# Side-chain swaps in an antibody against EthD

The target is EthD, an ethyl tert-butyl ether degradation protein from Pseudomonadaceae.

Target sequence: MYCVTVIYPRAEDGHFDFDYYRNQHIPHILKLLGDNVQRVELRRGLQAVDGTPAPFHCLLNTHILSAEQFQSVMAANADWVANDIPRYTNLQPIIQIDEIL

Starting antibody Fv: VH: EVQLVQSGAEVKKPGESLKISCKGSGYWLSLDKFGWVRQMPGKGLEWMGIIYLLLNTARYSPSFQGQVTISADKSITTAYLQWSSLKASDTAMYYCARQRFTRDMNARDLWGQGTLVTVSS VL: DIVMTQTPLSSPVTLGQPASISCRSSQSLVDSHGDTYLSWLQQRPGQPPRLLIYEASNRYSGVPDRFSGSGAGTDFTLKISRVEAEDVGVYYCMQLFQLPRTFGGGTKVEIK

Co-folded model of the target and the binder:
Amino acid sequence: MYCVTVIYPRAEDGHFDFDYYRNQHIPHILKLLGDNVQRVELRRGLQAVDGTPAPFHCLLNTHILSAEQFQSVMAANADWVANDIPRYTNLQPIIQIDEIL
Amino acid sequence: EVQLVQSGAEVKKPGESLKISCKGSGYWLSLDKFGWVRQMPGKGLEWMGIIYLLLNTARYSPSFQGQVTISADKSITTAYLQWSSLKASDTAMYYCARQRFTRDMNARDLWGQGTLVTVSS
Amino acid sequence: DIVMTQTPLSSPVTLGQPASISCRSSQSLVDSHGDTYLSWLQQRPGQPPRLLIYEASNRYSGVPDRFSGSGAGTDFTLKISRVEAEDVGVYYCMQLFQLPRTFGGGTKVEIK
């Protein structure tokens, strides 16, 4: 079992449209990944534990069965992914594939 | 206006390898894309392929699939076009183009100055 | 592959007169958000291509207002209202709607 973690780090003058992300972008991605997806969790950053501004504006965790299938699907749809991200944010995403222990 | 900087002209023999580069100015964005375009002497423009920095994924025109390799070094925002074995028919001008699309700004396409590759025996 | 058909192949024009270049795509270049993925490029003799018009009708920064683009769907036009000597070169339309990206065959504008 694997998790794909997408992090949008906070940046000065950053904006993030959670309604578009939740209702347009994520559903399209889930359709492309199909039965590979087991769980999805979207998080909005509130603050750091010390009370300073949240280091991550948005975090998405997607639990998947096959990392190889994920990478294949994303590679086949790379143009759509790159074109759609600017529709909801000016933040630069960081994407990591994790093994769930 | 900011331009892409390509590596210098190359004179090669058939069967030799070659890697040419295209360096973007400024800092890199993970959403930047770099395309390569061929222009044979006296001919029009042919799209060869593109690399998506975000996913480190290259895609090719069917005519160029298996003929070249497109790669990038994200740390220096530099894209590469590479042949393992050049042919005389690879003699052409090669352009790189950066595609940057954001919701805050209109699409910004920049073109490099070109790299002339001459392959002759 | 989207086929881009560009006419005319050559457009000799008298200085100060208009020029008009047509580009037709084999399918619509408009996405579900209403954005049009058509660019016009200029290549002056001995120079690299440069962007003139993006999204069918928007002039790129520094492009003179004598250049205008129009059209939607599959039929696009680039117009030069008054051709100047510096406008000599080859003009290409390019679709960015899907992979592979494709170009029109080019239109040579020259002074007669």
């Amino acid at each position: 079992m694997y998790c794909v973690t997408v992090i949008y780090p906070r940046a000065e003058d950053g904006h993030f449209d959670f309604d578009y992300y939740r209702n347009q972008h994520i559903p399209h991605i889930l359709k492309l990944l199909g039965d590979n997806v087991q769980r999805v969790e979207l998080r909005r950053g509130l603050q750091a534990v010390d009370g300073t501004p949240a280091p991550f504006h948005c975090l998405l965790n997607t639990h998947i069965l096959s990392a190889e299938q994920f990478q294949s699907v994303m590679a086949a749809n790379a143009d759509w992914v790159a074109n759609d991200i600017p529709r909801y944010t000016n933040l630069q995403p960081i994407i990591q594939i994790d093994e769930i222990l | 206006e900011v331009q892409l900087v390509q590596s210098g002209a190359e004179v090669k023999k058939p069967g030799e390898s070659l890697k040419i580069s295209c360096k973007g100015s400024g800092y890199w964005l993970s959403l930047d894309k770099f395309g390569w375009v061929r222009q044979m002497p006296g001919k029009g423009l042919e799209w060869m392929g593109i690399i998506y920095l975000l996913l480190n994924t290259a895609r090719y025109s069917p005519s160029f699939q298996g003929q070249v390799t497109i790669s990038a070094d994200k740390s220096i925002t530099t894209a590469y076009l590479q042949w393992s074995s050049l042919k005389a028919s690879d003699t052409a001008m090669y352009y790189c183009a950066r595609q940057r699309f954001t919701r805050d700004m209109n699409a910004r396409d920049l073109w490099g100055q070109g790299t002339l590759v001459t392959v002759s025996s | 592959d989207i086929v881009m058909t560009q006419t005319p192949l050559s457009s000799p024009v008298t200085l100060g007169q208009p020029a008009s270049i047509s580009c037709r795509s084999s399918q619509s270049l408009v996405d579900s958000h209403g954005d049009t993925y058509l660019s016009w490029l200029q290549q002056r003799p001995g120079q690299p291509p440069r962007l003139l018009i993006y999204e069918a009708s928007n002039r790129y920064s520094g492009v003179p207002d004598r250049f205008s683009g129009s059209g939607a769907g599959t039929d696009f036009t680039l117009k030069i209202s008054r051709v100047e000597a510096e406008d000599v070169g080859v003009y290409y339309c390019m679709q960015l709607f899907q992979l592979p990206r494709t170009f029109g065959g080019g239109t040579k504008v020259e002074i007669k």

The site runs along a largely helical stretch from Met74 to Arg87 and takes in Tyr20, Gln92, Pro93 and Ile95. Binder residues are marked VH or VL and numbered sequentially along each chain; unmarked residues belong to EthD. All structures and binding outcomes here are computed, not measured. Each mutant is compared with the parent, the best design so far.

## 1. VL His33

With aspartate in place of VL His33, the binder is predicted to stick less tightly. The histidine hydrogen-bonds to Tyr20 and rests against Tyr20 and Arg87. Aspartate forms a salt bridge with Arg87, but loses Tyr20 and sits near the negative Asp84, costs that probably outweigh the new bridge.

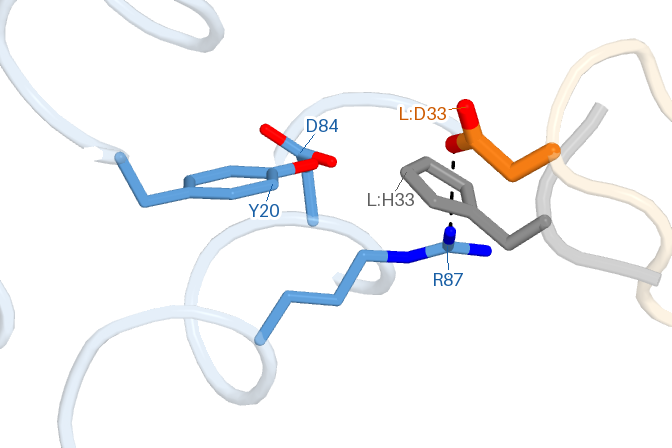
Aspartate in place of VL His33 near Tyr20, Asp84 and Arg87, with the old side chain gray, the new one orange and target residues blue. Each close-up shows one of several predicted models, with close polar atoms joined by dashes; the description keeps to bonds found in a majority of the models.

## 2. VH Ser30, Thr57 and Arg103

This mutant has asparagine in place of VH Ser30 and serine in place of both VH Thr57 and VH Arg103; predicted binding is far weaker. The original residues hydrogen-bond to Gln92, touch Ala75 and lean on Pro86, respectively. The mutant cannot be placed reliably on EthD, so contacts cannot show which swap is responsible.

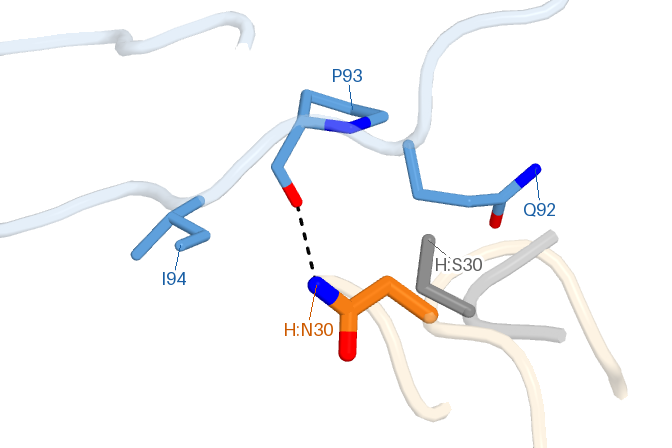
Asparagine in place of VH Ser30, with Gln92, Pro93 and Ile94.

## 3. VH Leu54 and Arg59

With valine in place of VH Leu54 and lysine in place of VH Arg59, the antibody is expected to bind less tightly. Leucine sits against Ile95, which valine only grazes, and lysine loses arginine's hydrogen bond to the Ala75 backbone. Both replacements may lack reach, and contacts gained elsewhere apparently do not compensate.

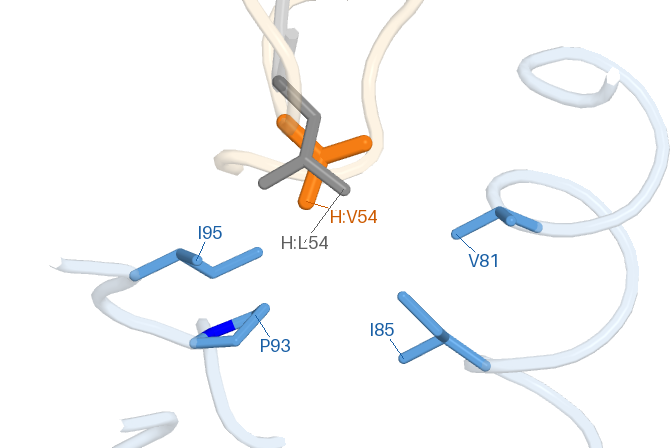
Valine in place of VH Leu54, with Ile85, Pro93 and Ile95.

## 4. VH Ser30

If histidine goes in place of VH Ser30, predicted binding stays about the same. The backbone hydrogen bond to Gln92 survives, while serine's other bond to Gln92 gives way to one with the Pro93 backbone. This looks like an even trade, and the parent keeps serine.

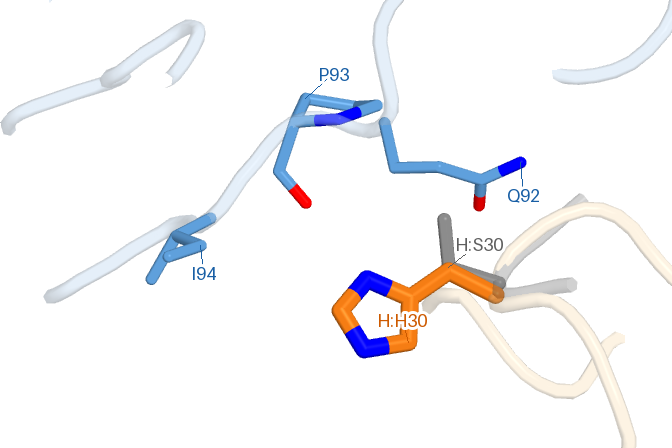
Histidine in place of VH Ser30, with Gln92, Pro93 and Ile94.

## 5. VH Asp104 and VL His33

The mutant with tyrosine in place of VH Asp104 and tryptophan in place of VL His33 is predicted to associate less readily than the parent. Tyrosine reaches His15, Thr89 and Asn90, where aspartate has no steady partner, and tryptophan preserves histidine's contacts with Tyr20 and Arg87. These contacts do not explain the decline.

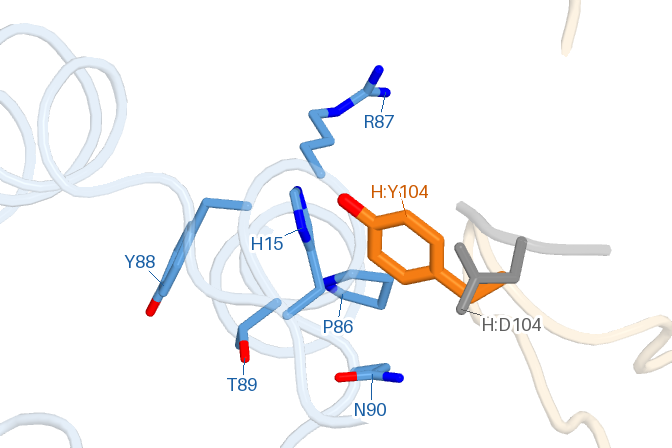
Tyrosine in place of VH Asp104, with His15, Thr89 and Asn90.

## 6. VH Leu31

Serine in place of VH Leu31 makes the modelled binder stick far more tightly. Leucine lies against Ile85 and Pro86, with a backbone hydrogen bond to Gln92. Serine keeps only the Pro86 contact, but VH Ser30 and VH Leu54 now meet Pro93. The smaller side chain may let the surrounding loops settle better. This mutant becomes the parent.

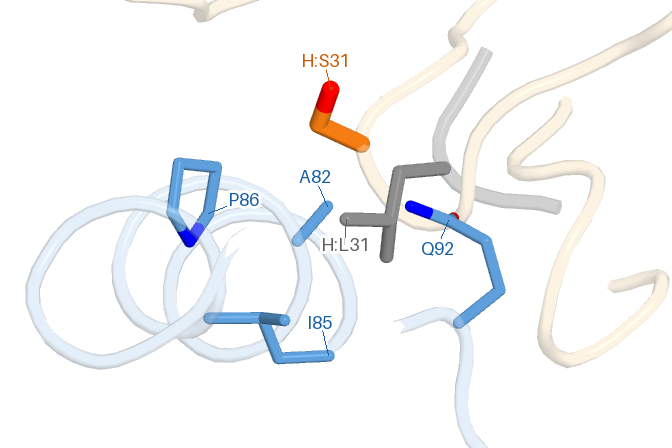
Serine in place of VH Leu31, with Ile85, Pro86 and Gln92.

## 7. VH Leu54 and Leu55

For methionine in place of VH Leu54 and isoleucine in place of VH Leu55, the prediction is weaker binding. Methionine keeps Ile95 but trades Pro93 for Val81 and Ile85. Isoleucine adds Ala75 to the existing Met74 and Ala78 contacts, while VH Phe101 loses Pro86. Both swaps preserve hydrophobic character, so shape is a plausible cause.

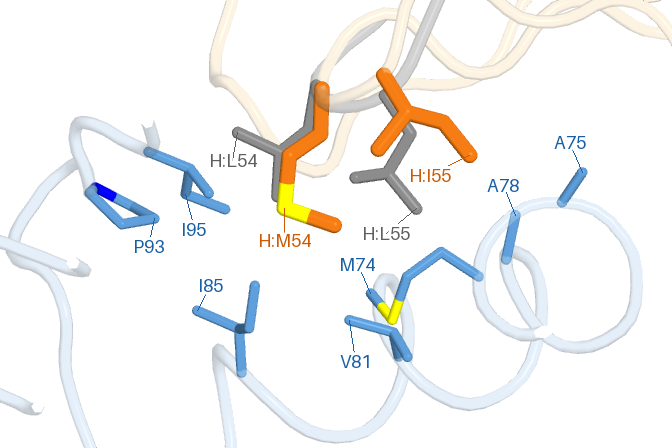
Methionine and isoleucine in place of VH Leu54 and VH Leu55, with Met74, Ala78, Pro93 and Ile95.

## 8. VL Arg101

With glutamate in place of VL Arg101, a looser hold is expected. Arginine forms a salt bridge with Asp79, whereas glutamate finds no lasting contact, as one might expect of an acid facing another acid. VL His33 also loses its hydrogen bond to Tyr20, and VH Leu54 leaves Pro93.

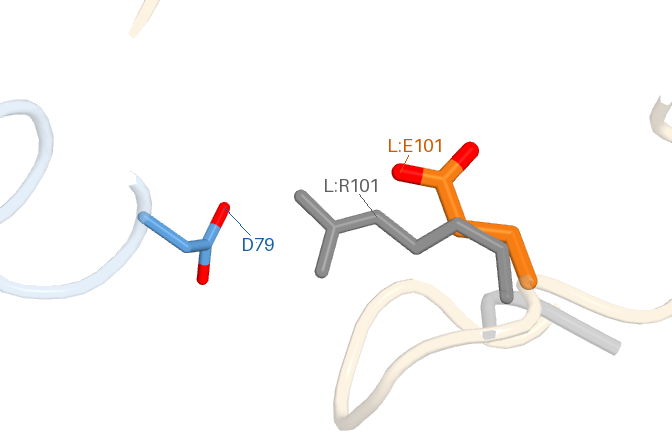
Glutamate in place of VL Arg101, with Asp79.

## 9. VH Ser30, Leu54 and Phe101

If asparagine goes in place of VH Ser30, phenylalanine in place of VH Leu54 and valine in place of VH Phe101, computed binding suffers. Asparagine exchanges one Gln92 hydrogen bond for a bond to the Pro93 backbone. The new phenylalanine meets Ala78, Val81 and Ala82 instead of Pro93 and Ile95. Valine only brushes Asn83 and Pro86, where the old ring covers both and Arg87. Any of these shifts could contribute.

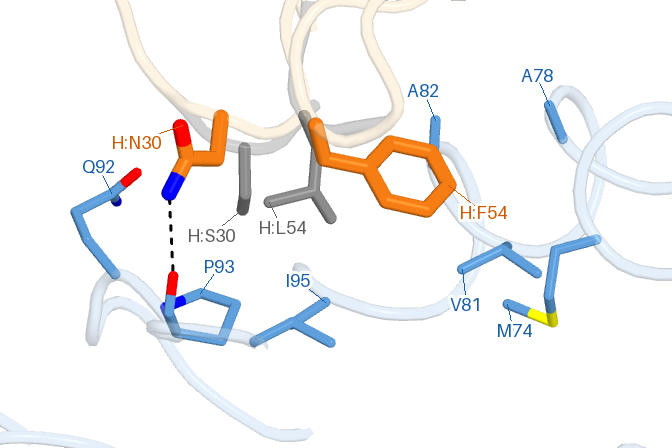
Phenylalanine in place of VH Leu54 and asparagine in place of VH Ser30, with Ala78, Val81, Ala82, Gln92 and Pro93.

## 10. VH Ser30

Carrying tyrosine in place of VH Ser30, the mutant is predicted to associate less readily. The ring lies against Ile85, Gln92 and Pro93, but only the backbone hydrogen bond to Gln92 remains, and VH Phe101 loses Pro86. Since the earlier parent tolerates histidine here, tyrosine's greater bulk or its failure to replace the lost bond may be the difficulty.

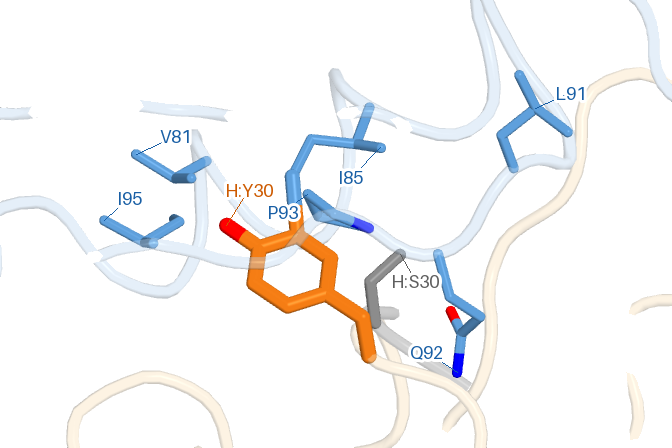
Tyrosine in place of VH Ser30, with Ile85, Gln92 and Pro93.

## 11. VH Tyr52

Arginine in place of VH Tyr52 is predicted to make the binder stick far less tightly. Tyrosine spreads over Ala78, Asp79 and Ala82 and hydrogen-bonds to Asp79. The mutant has no dependable bound structure. Although arginine could in principle pair with Asp79, charge seems a poor substitute for a flat ring against this helix.

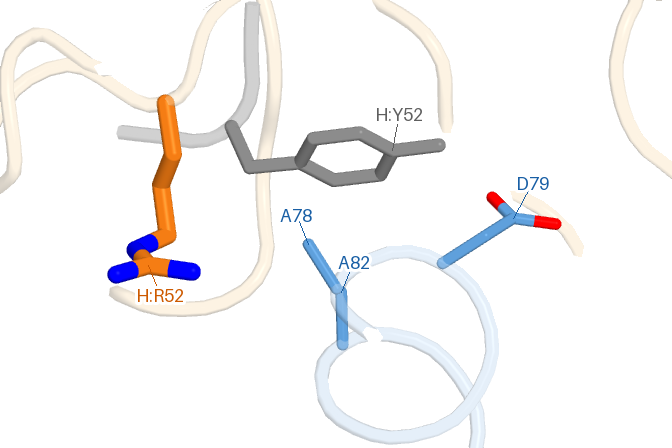
Arginine in place of VH Tyr52, laid onto the parent's pose, with Ala78, Asp79 and Ala82.

## 12. VH Phe34 and Thr57

The swaps are isoleucine in place of VH Phe34 and valine in place of VH Thr57, and predicted binding improves. Neither residue at VH position 34 steadily touches EthD, so any effect there is probably indirect. Valine keeps threonine's Ala75 contact, and exchanging a hydroxyl for a methyl may suit that nonpolar partner. VH Lys33 gains Ala82, while VH Ser30 and VH Leu54 lose Pro93. Neither swap can be credited alone, and both enter the parent.

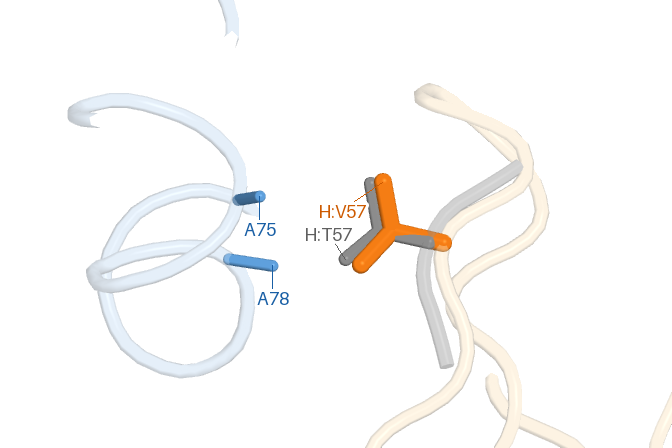
Valine in place of VH Thr57, with Ala75 and Ala78.

## 13. VH Ser31, Val57 and Asp109

With leucine in place of VH Ser31, threonine in place of VH Val57 and methionine in place of VH Asp109, the antibody is expected to bind far less tightly. Leucine regains Ile85 and Gln92, threonine still touches Ala75, and VH position 109 has no steady target contact either way. The result fits the earlier preference for serine at VH position 31, although the other swaps may contribute.

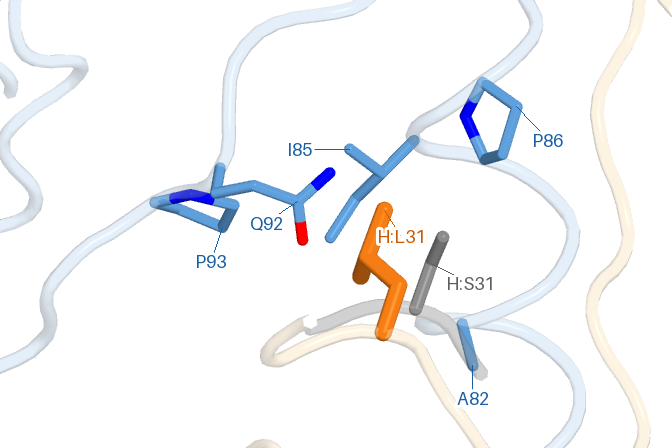
Leucine in place of VH Ser31, with Ile85, Pro86 and Gln92.

## 14. VH Leu29, Lys33 and Arg108

If serine goes in place of both VH Leu29 and VH Lys33, with valine in place of VH Arg108, the computed verdict is tighter binding. VH position 29 now scarcely reaches Gln92, and lysine's contacts vanish, including its Asp79 salt bridge and Asn83 hydrogen bond. VH position 108 has no steady target partner before or after. Elsewhere, VH Ser30 loses one Gln92 bond and VH Ser31 leaves Pro86, while VH Leu54 gains Pro93, VH Val57 gains Ala78 and VH Phe101 gains Ala82. Better nonpolar packing may offset the losses, but the contacts do not settle this. All three swaps carry forward.

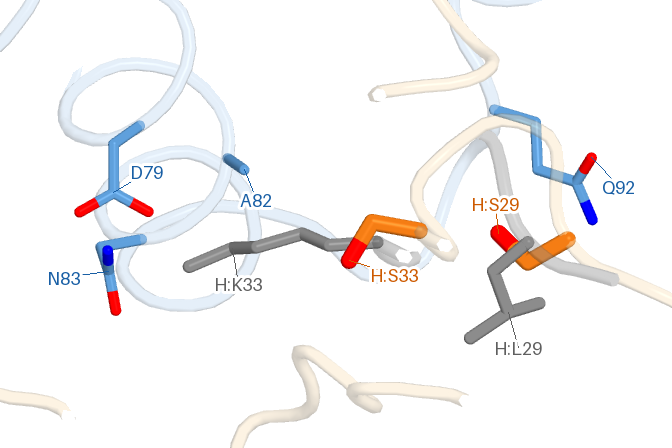
Serine in place of both VH Lys33 and VH Leu29, with Asp79, Asn83 and Gln92.

## 15. VH Tyr52, VH Phe101 and VL His33

The mutant with asparagine in place of VH Tyr52, threonine in place of VH Phe101 and lysine in place of VL His33 is predicted to associate far less readily. In the parent, tyrosine covers Ala78, Asp79 and Ala82, phenylalanine meets Ala82 and Asn83, and histidine engages Tyr20 and Arg87. Removing these rings plausibly costs much of the fit, but the mutant's placement is too uncertain to inspect.

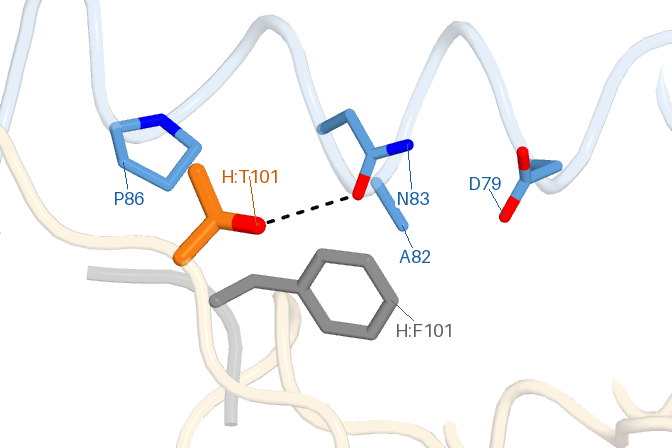
Threonine in place of VH Phe101, with Ala82, Asn83 and Pro86.

## The resulting design

Mutant 14 is the best of the series, with predicted binding far stronger than the starting design's. Its changes are all in VH: Ser29, Ser31, Ser33, Ile34, Val57 and Val108.

Final sequence: VH: EVQLVQSGAEVKKPGESLKISCKGSGYWSSSDSIGWVRQMPGKGLEWMGIIYLLLNVARYSPSFQGQVTISADKSITTAYLQWSSLKASDTAMYYCARQRFTRDMNAVDLWGQGTLVTVSS VL: DIVMTQTPLSSPVTLGQPASISCRSSQSLVDSHGDTYLSWLQQRPGQPPRLLIYEASNRYSGVPDRFSGSGAGTDFTLKISRVEAEDVGVYYCMQLFQLPRTFGGGTKVEIK

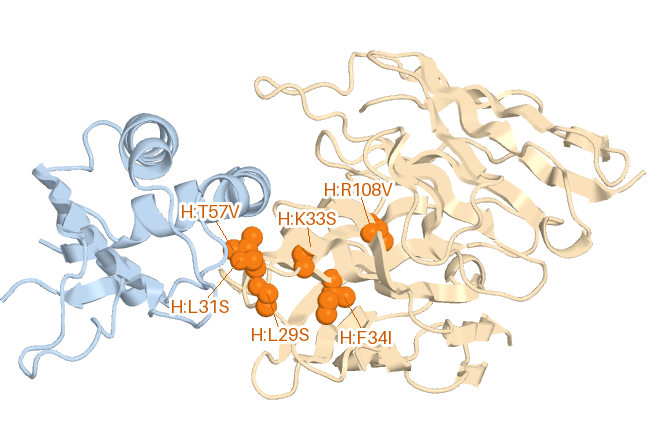
The whole final complex, with EthD pale blue, the binder pale orange and side chains that differ from the start as orange spheres.

## What EthD wants from a binder

Along the helical stretch, the predictions favor aromatic and nonpolar side chains: VH Tyr52 over Ala78, Asp79 and Ala82, VH Phe101 against Ala82 and Asn83, and VH Leu55 and VH Val57 near Met74, Ala75 and Ala78. VH Leu54 extends this surface to Pro93 and Ile95. Of these, only the tyrosine is tested by a lone swap. Near Pro86 and Gln92, small serine is preferred to leucine at VH position 31, and serine or histidine suits VH position 30.

From VL, the predictions favor polar complements: positive VL Arg101 for Asp79, and VL His33 for Tyr20. VL Asp31, VL Asp35 and VL Tyr37 also engage Arg87, though they are never varied.

The predictions argue against acids at VL positions 33 and 101, arginine at VH position 52 and tyrosine at VH position 30. They also caution against adding contacts for their own sake, since a smaller side chain that touches less of EthD can give better computed binding.